The target is a Hedgehog/Intein (Hint) domain-containing protein from Rhodobacterales.

Target sequence: MKRPFQHHGETLNGPLAHGFAVIPDDVNPLPVTTRAVHLGGGGDLKVTFVSGDEVTLQNLASGWHPLRLSKVWQTGTTAAAIVGGW

Starting nanobody, numbered sequentially along the chain: EVQLVESGGGTVQPGGSLRLSCEVSGTSFRIFYMGWDRQAPGKQRELVATITNNGRTSYADSVKGRFAISRDKDKNTVYLEMNNLKPEDTAVYYCDVFAFILSAGEFGESWGQGTQVTVSS

This is the structural model for those sequences.
């Protein structure tokens, strides 16, 4: 049920409730779209956003990144221990 | 909520081997990956190796072919077998765990106190 009152909408999307270990894959999309990903080891992350945009995010720090993704590519990804959340 | 106990550190000669272990305990968590970081004096902490809950491993370039990470699925224990050790491997090694904490309904990452590995002639 959507709230009729708008304040802190983007900061109050709710905490992540689900997670899965990401297997970077040039062929297959993610099993579910993410709202964020966690990197155990920082580096480059080649992704497809839910919009369809393909981007290499360079030199990401370890930790959480608020990314709504449909795919994480094997080629172009050097980040490690990637966990998707939704 | 989760607690980590590292062991297996020590002093060895170059070319030697060590096996680190880390036991994860606590209640109501679901692990996504475990791993090892290290920090040498005056250096930044670096990721050494990780293993995900589906078995995917990753290694720092400096240790590939020499170190092997594994886990005991029954005990929530991660191991780091370190072979052909070199003086540049000298560091404090920290166990790393990333999990969903069921009681809190949120993700959490924890590190141990560290175990010293010293490689000297």

All structures and outcomes here are computed, and none has been tested by experiment.

The binder's Phe98, in CDR3, rests against the target's His38, Trp64 and Val83. If we swap in Phe98Asn, does the binder hold on any differently? Yes, its predicted hold is far weaker. The model cannot place this mutant reliably, probably because a small polar amide is a poor cover for a largely nonpolar patch.

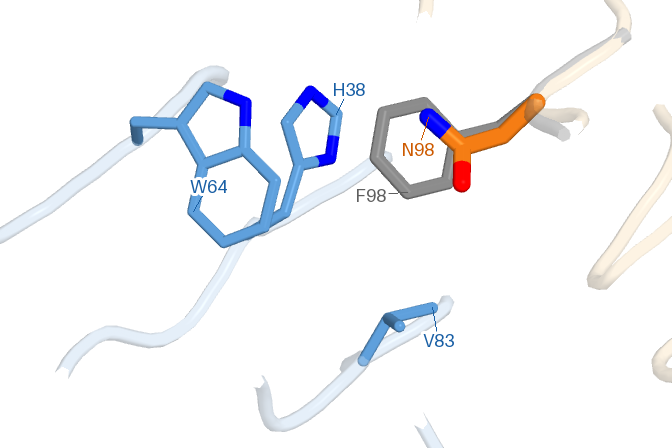
Phe98Asn overlaid on the earlier pose, with the old side chain gray, the new one orange and the target's His38, Trp64 and Val83 blue. Each close-up shows one of several predicted models, with close polar atoms joined by dashes; the description keeps to bonds found in a majority of the models.

In CDR1, Phe32 lies on the target's Gly19, Phe20 and Val83, while Asn54 in CDR2 meets its Ile23. If the current lead acquires Phe32Ile, Asn54Asp and Phe98Met, which way does binding move? Downward, most likely. The docking becomes uncertain. Losing two aromatic rings may cost packing, but the three edits cannot be separated.

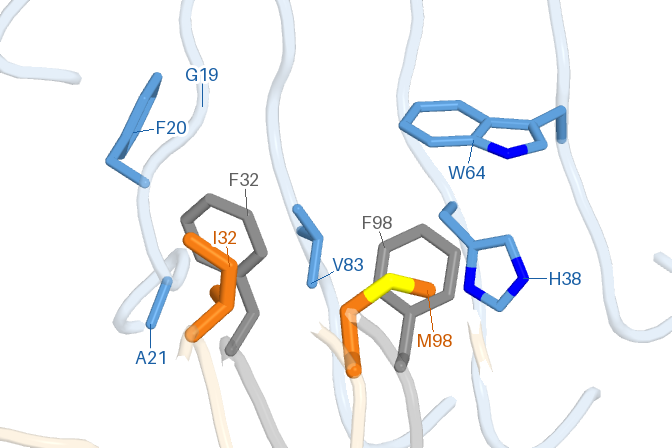
Phe32Ile and Phe98Met near the target's Gly19, Phe20, His38, Trp64 and Val83.

Gly105, in CDR3, only grazes the target's Leu16. Does pairing Gly105Ser with Phe98Leu strengthen or weaken the grip? It weakens it, in the prediction, and no dependable pose emerges. Leucine stays hydrophobic but may cover less of the patch than this design needs.

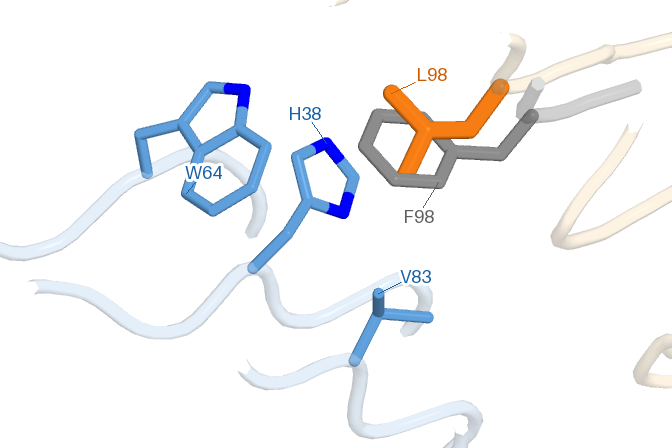
Phe98Leu beside the target's His38, Trp64 and Val83.

Compared with the current lead, does binding improve when Asn54Asp, at the contact with the target's Ile23, joins Phe98Leu and Gly105Ser? No, computed binding declines. The placement is again doubtful, so the aspartate does not rescue the pair.

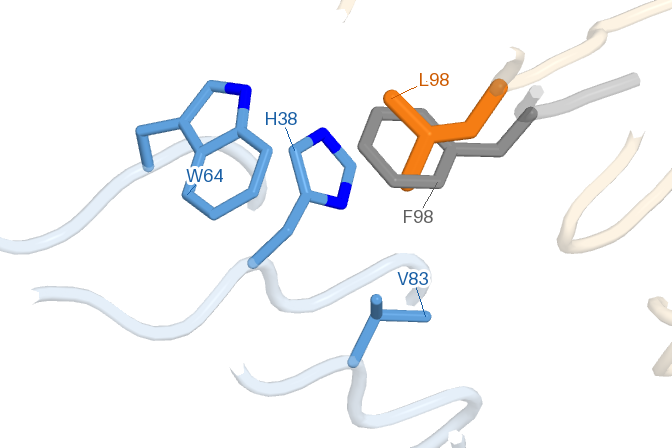
The triple mutant's Phe98Leu with the target's His38, Trp64 and Val83.

Elsewhere in CDR3, Phe100 sits on the target's Ala17 and Glu109 brushes its His38. Would a mutant with Phe98Tyr, Phe100Trp and Glu109Asp improve our hit? No, it is a large predicted setback, with no trustworthy pose. Bulkier rings may crowd the interface, or the shorter acid may fall out of reach.

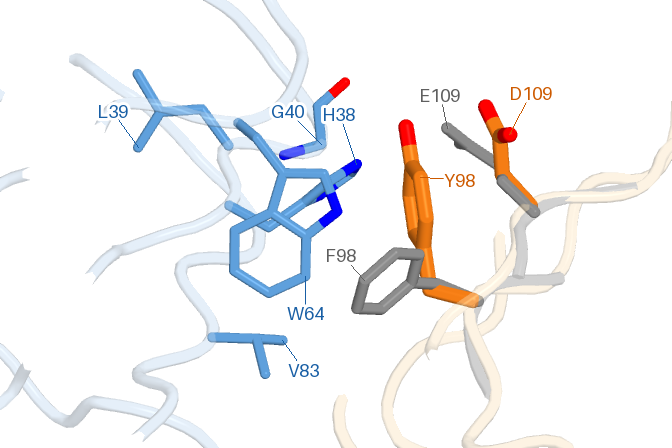
Phe98Tyr and Glu109Asp overlaid on the earlier pose, near the target's His38, Trp64 and Val83.

Thr52, in CDR2, skims the target's Ala81, and Phe107, in CDR3, lies against its Leu16, Gly19 and Trp64. Is a mutant with Thr52Ile, Phe98Ser and Phe107Val a tighter or looser binder? Far looser, by prediction. Its position on the target is unresolved, plausibly because much of CDR3's hydrophobic surface is gone.

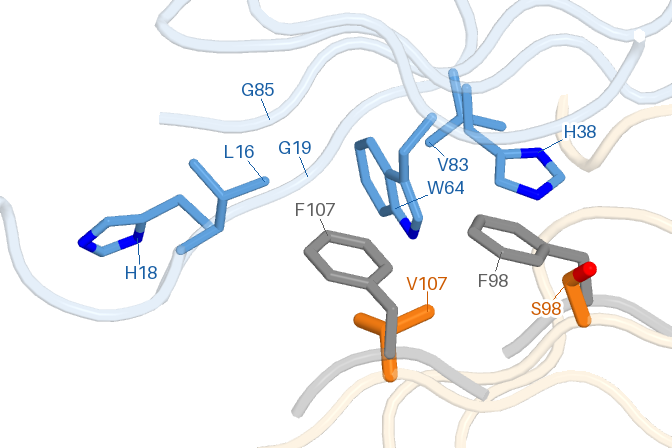
Phe107Val and Phe98Ser overlaid on the earlier pose, near the target's Leu16, His38, Trp64 and Val83.

Glu109 makes only slight contact with the target's His38. Does Glu109Tyr alone change the hold? Yes, the modelled hold drops sharply and the pose becomes unreliable. So light a contact does not explain this, though tyrosine may be too large for the space.

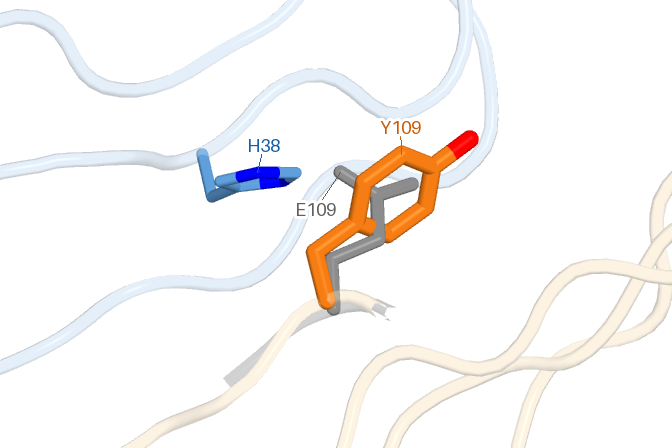
Glu109Tyr overlaid on the earlier pose, beside the target's His38.

Where does binding move if Phe107Leu replaces the ring lying on the target's Leu16, Gly19 and Trp64? Downward, the model expects, and it settles on no clear arrangement. Hydrophobicity alone seems insufficient: a flat ring can lie close over a glycine in a way that branched leucine cannot.

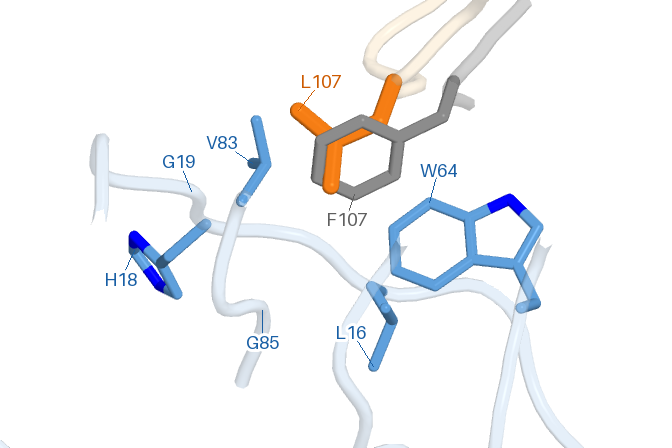
Phe107Leu among the target's Leu16, His18, Gly19 and Trp64.

In CDR2, Thr50 presses on the target's Ala81, which Thr52 only skims. Do Thr50Val and Thr52Glu together strengthen or weaken the grip? They strengthen it greatly in the prediction, and this mutant becomes the current lead. Both new side chains sit against Ala81, and the binder's Arg56 gains a hydrogen bond to the backbone of the target's Val22. Valine trades a hydroxyl for a methyl, which should suit alanine, and glutamate may help orient Arg56, but neither edit is isolated.

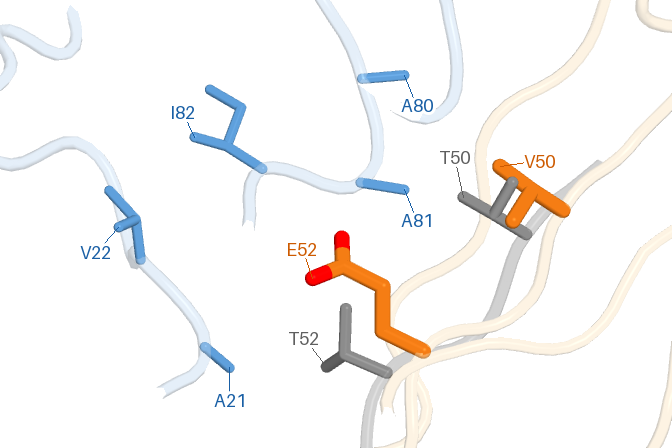
Thr50Val and Thr52Glu near the target's Val22, Ala80, Ala81 and Ile82.

Asn54 now just brushes the target's Ile23. Does Asn54Asp improve on the current lead? Yes, predicted binding improves, and the edit is carried forward. Aspartate touches Ile23 just as lightly, so contacts do not explain the gain; its charge may help steady CDR2.

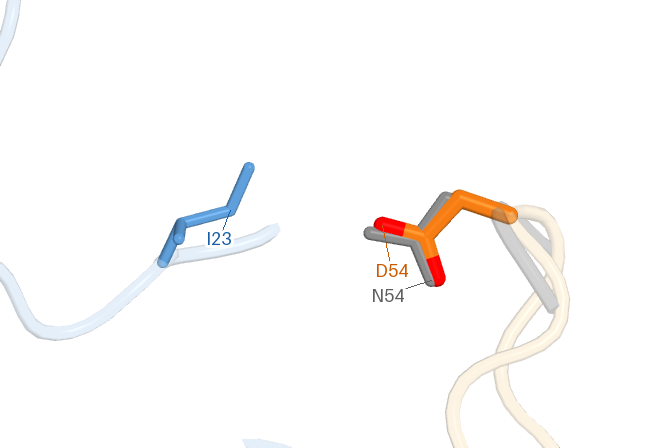
Asn54Asp beside the target's Ile23.

Glu52 leans on the target's Ala81, while Ala104 in CDR3 has no lasting target contact. Would Glu52Thr with Ala104Ser improve our hit? No, the model predicts a major setback and cannot dock the mutant with confidence. Losing glutamate's reach and charge is the likelier cause, although the serine could disturb CDR3.

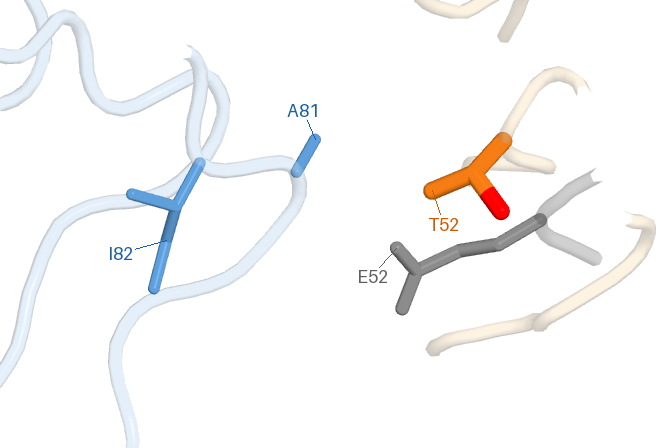
Glu52Thr next to the target's Ala81 and Ile82.

Phe107 now spans the target's Leu16, His18, Gly19, Trp64 and Gly85. Is a mutant with Phe107Ala and, at the Ala81 contact, Glu52Lys tighter or looser? Much looser, as computed, with no convincing pose. Removing the ring or reversing the charge could each be enough.

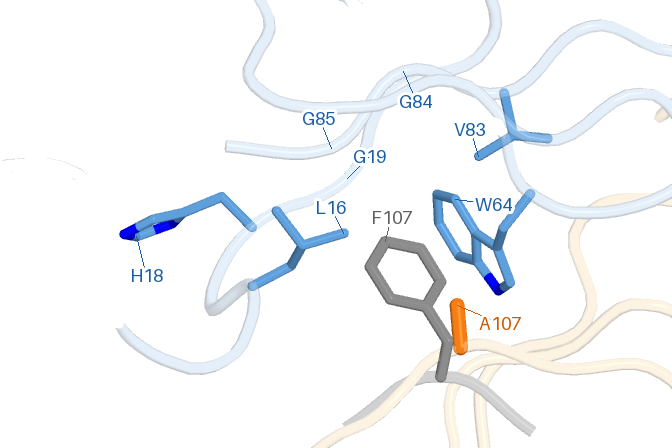
Phe107Ala overlaid on the earlier pose, among the target's Leu16, His18, Gly19, Trp64 and Gly85.

Gly105 still grazes the target's Leu16. With Gly105Ser alone, does the binder hold on any differently? Not really; the predicted hold is about the same, and the current lead stays. Serine keeps the same faint contact, suggesting room for a small side chain but little to gain.

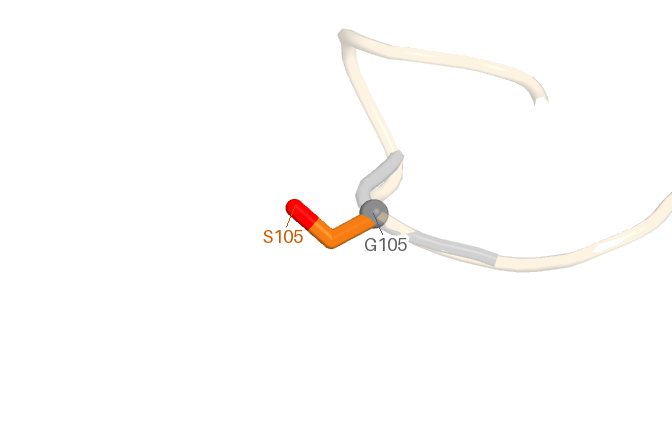
Gly105Ser, with no target residue close enough to be drawn.

Phe98 still covers the target's His38, Trp64 and Val83. If the current lead acquires both Phe98Leu and Gly105Ser, which way does binding move? Probably nowhere; the prediction is flat and the edits are not kept. Leu98 retains His38 and Val83 but loses Trp64, while the binder's Phe107 picks up Val83. This pair hurt the starting design, so the revised CDR2 may now anchor the binder well enough to tolerate it.

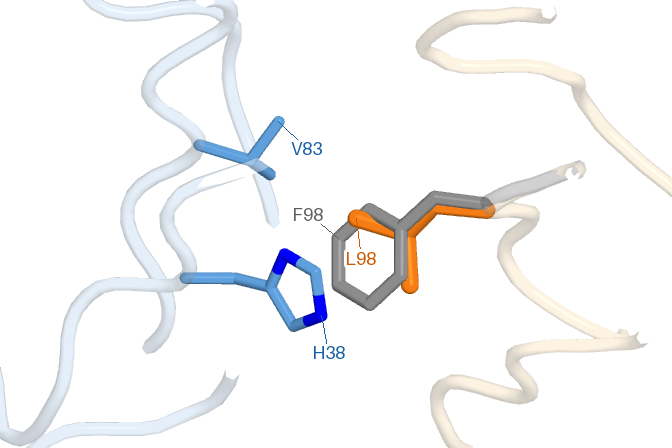
Phe98Leu beside the target's His38 and Val83, with the old binder overlaid on the new pose.

Does Glu52Gln, at the contact with the target's Ala81, strengthen or weaken the grip? It weakens the modelled grip. Glutamine is nearly the same shape and still lies against Ala81, which suggests that the negative charge matters, perhaps through the binder's own Arg56.

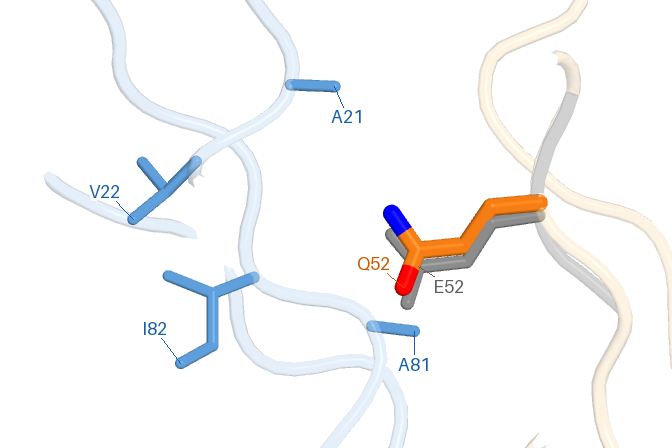
Glu52Gln near the target's Ala21, Val22, Ala81 and Ile82.

In the current lead, Glu109 forms a hydrogen bond with the target's His38, which Phe98 also touches. Does binding improve with Phe98Leu, Gly105Ser and Glu109His together? Yes, it is predicted to improve, and all three edits are carried forward. His109 keeps the hydrogen bond, and Leu98 again gives up Trp64. Ser105 brushes the target's Ala17 as well as Leu16, Phe100 gains its His18, and Phe107 gains its Val83. Since the other two edits were neutral as a pair, histidine appears to make the difference, perhaps as a compact polar ring that fits where tyrosine did not.

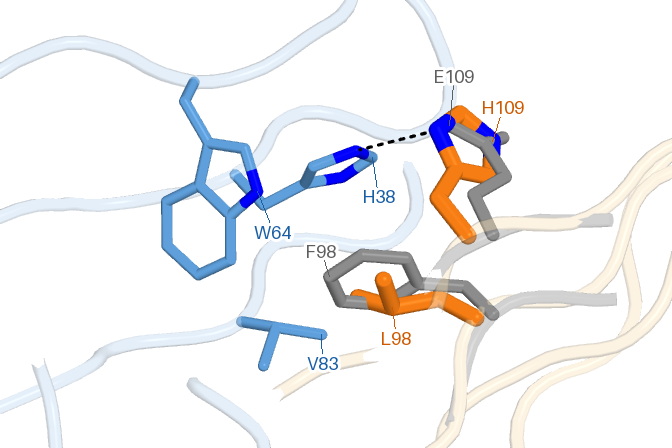
Phe98Leu and Glu109His near the target's His38, Trp64 and Val83.

In CDR1, Arg30 donates a hydrogen bond to the backbone of the target's Gly19, and Phe32 covers its Gly19, Phe20 and Val83. Would Arg30Ala with Phe32Tyr improve our hit? No, it is a severe computed setback that leaves the pose in doubt. Alanine cannot make that bond, and tyrosine may push a hydroxyl into a snug nonpolar contact; either could be responsible.

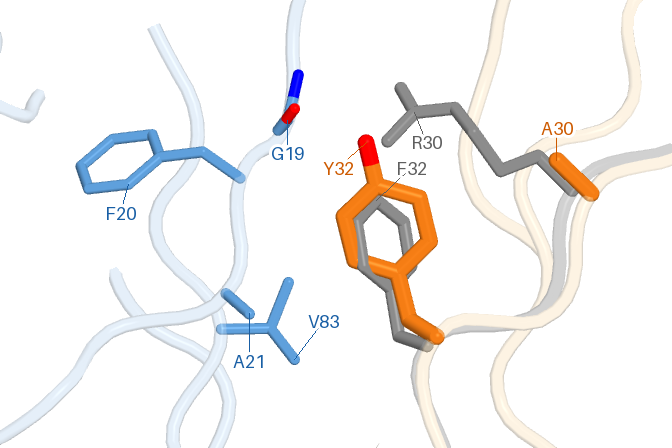
Phe32Tyr and Arg30Ala overlaid on the earlier pose, near the target's Gly19, Phe20 and Val83.

Asp54 grazes the target's Ile23, Leu98 meets its His38 and Val83, and Phe107 fills the patch around its Gly19 and Trp64. Is a mutant with Asp54Asn, Leu98Ile and Phe107Lys tighter or looser? Far looser, the model says, and it finds no reliable placement. A charged lysine in that hydrophobic patch is the main suspect, though the mutant also undoes the helpful edit at position 54.

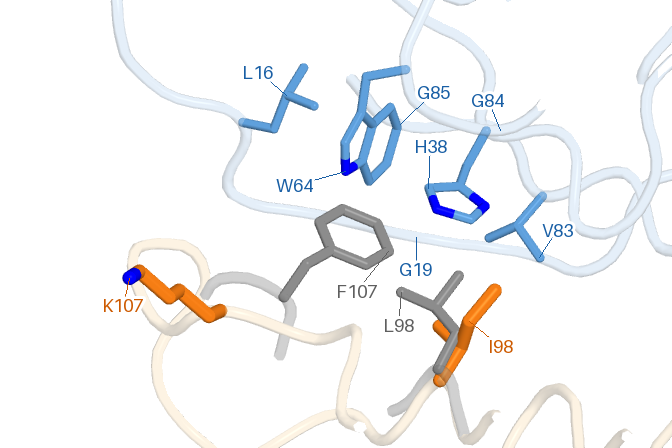
Phe107Lys and Leu98Ile overlaid on the earlier pose, near the target's Gly19, His38, Trp64 and Val83.

Phe107 contacts the target's Leu16, His18, Gly19, Trp64, Val83 and Gly85. Does Phe107Leu alone change the current lead's hold? Yes, the predicted hold falls steeply and the docking turns uncertain. The loss is larger than in the starting design, perhaps because Leu98 leaves Phe107 more of the surface to cover.

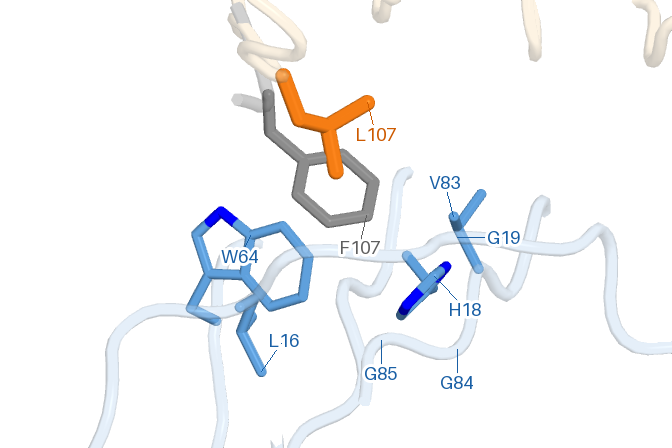
Phe107Leu overlaid on the earlier pose, among the target's Leu16, Gly19, Trp64 and Val83.

The best design overall carries Thr50Val, Thr52Glu, Asn54Asp, Phe98Leu, Gly105Ser and Glu109His. It is predicted to bind far better than the starting nanobody, with a confidently modelled interface.

Final sequence: EVQLVESGGGTVQPGGSLRLSCEVSGTSFRIFYMGWDRQAPGKQRELVAVIENDGRTSYADSVKGRFAISRDKDKNTVYLEMNNLKPEDTAVYYCDVLAFILSASEFGHSWGQGTQVTVSS

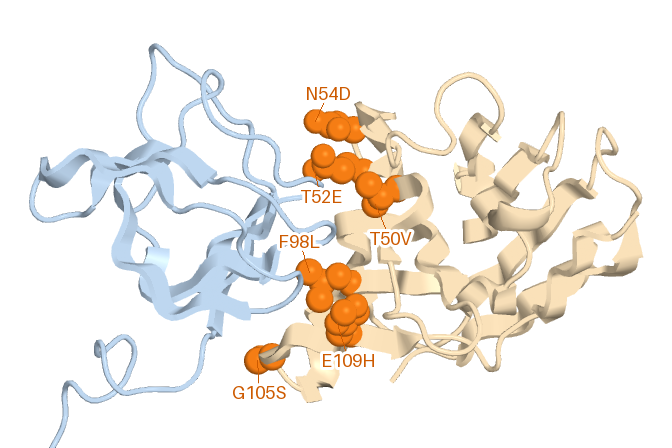
The final complex, with the target pale blue, the binder pale orange and the side chains that differ from the start as orange spheres.

The predictions favor a binder that covers the target's strands around Gly19, His38, Trp64 and Val83 with hydrophobic side chains. Phenylalanine at binder position 107 is the clearest preference, since every mutant replacing it fares worse. Position 98 takes phenylalanine, or leucine once CDR2 is revised. Near the target's Ala81, the model favors Val50 together with a negatively charged Glu52, supported by Asp54 and by Arg56 bonding to the target's Val22 backbone. Facing the target's His38, it prefers histidine at 109.

Arg30, Phe32 and Phe100 are worth retaining, though they are only tested alongside other edits, and Tyr33 and framework Leu47 make contacts that go untested. Position 105 accepts glycine or serine. The predictions argue against a small polar residue at 98, tyrosine at 109, loss of the charge at 52 and, above all, loss of the ring at 107.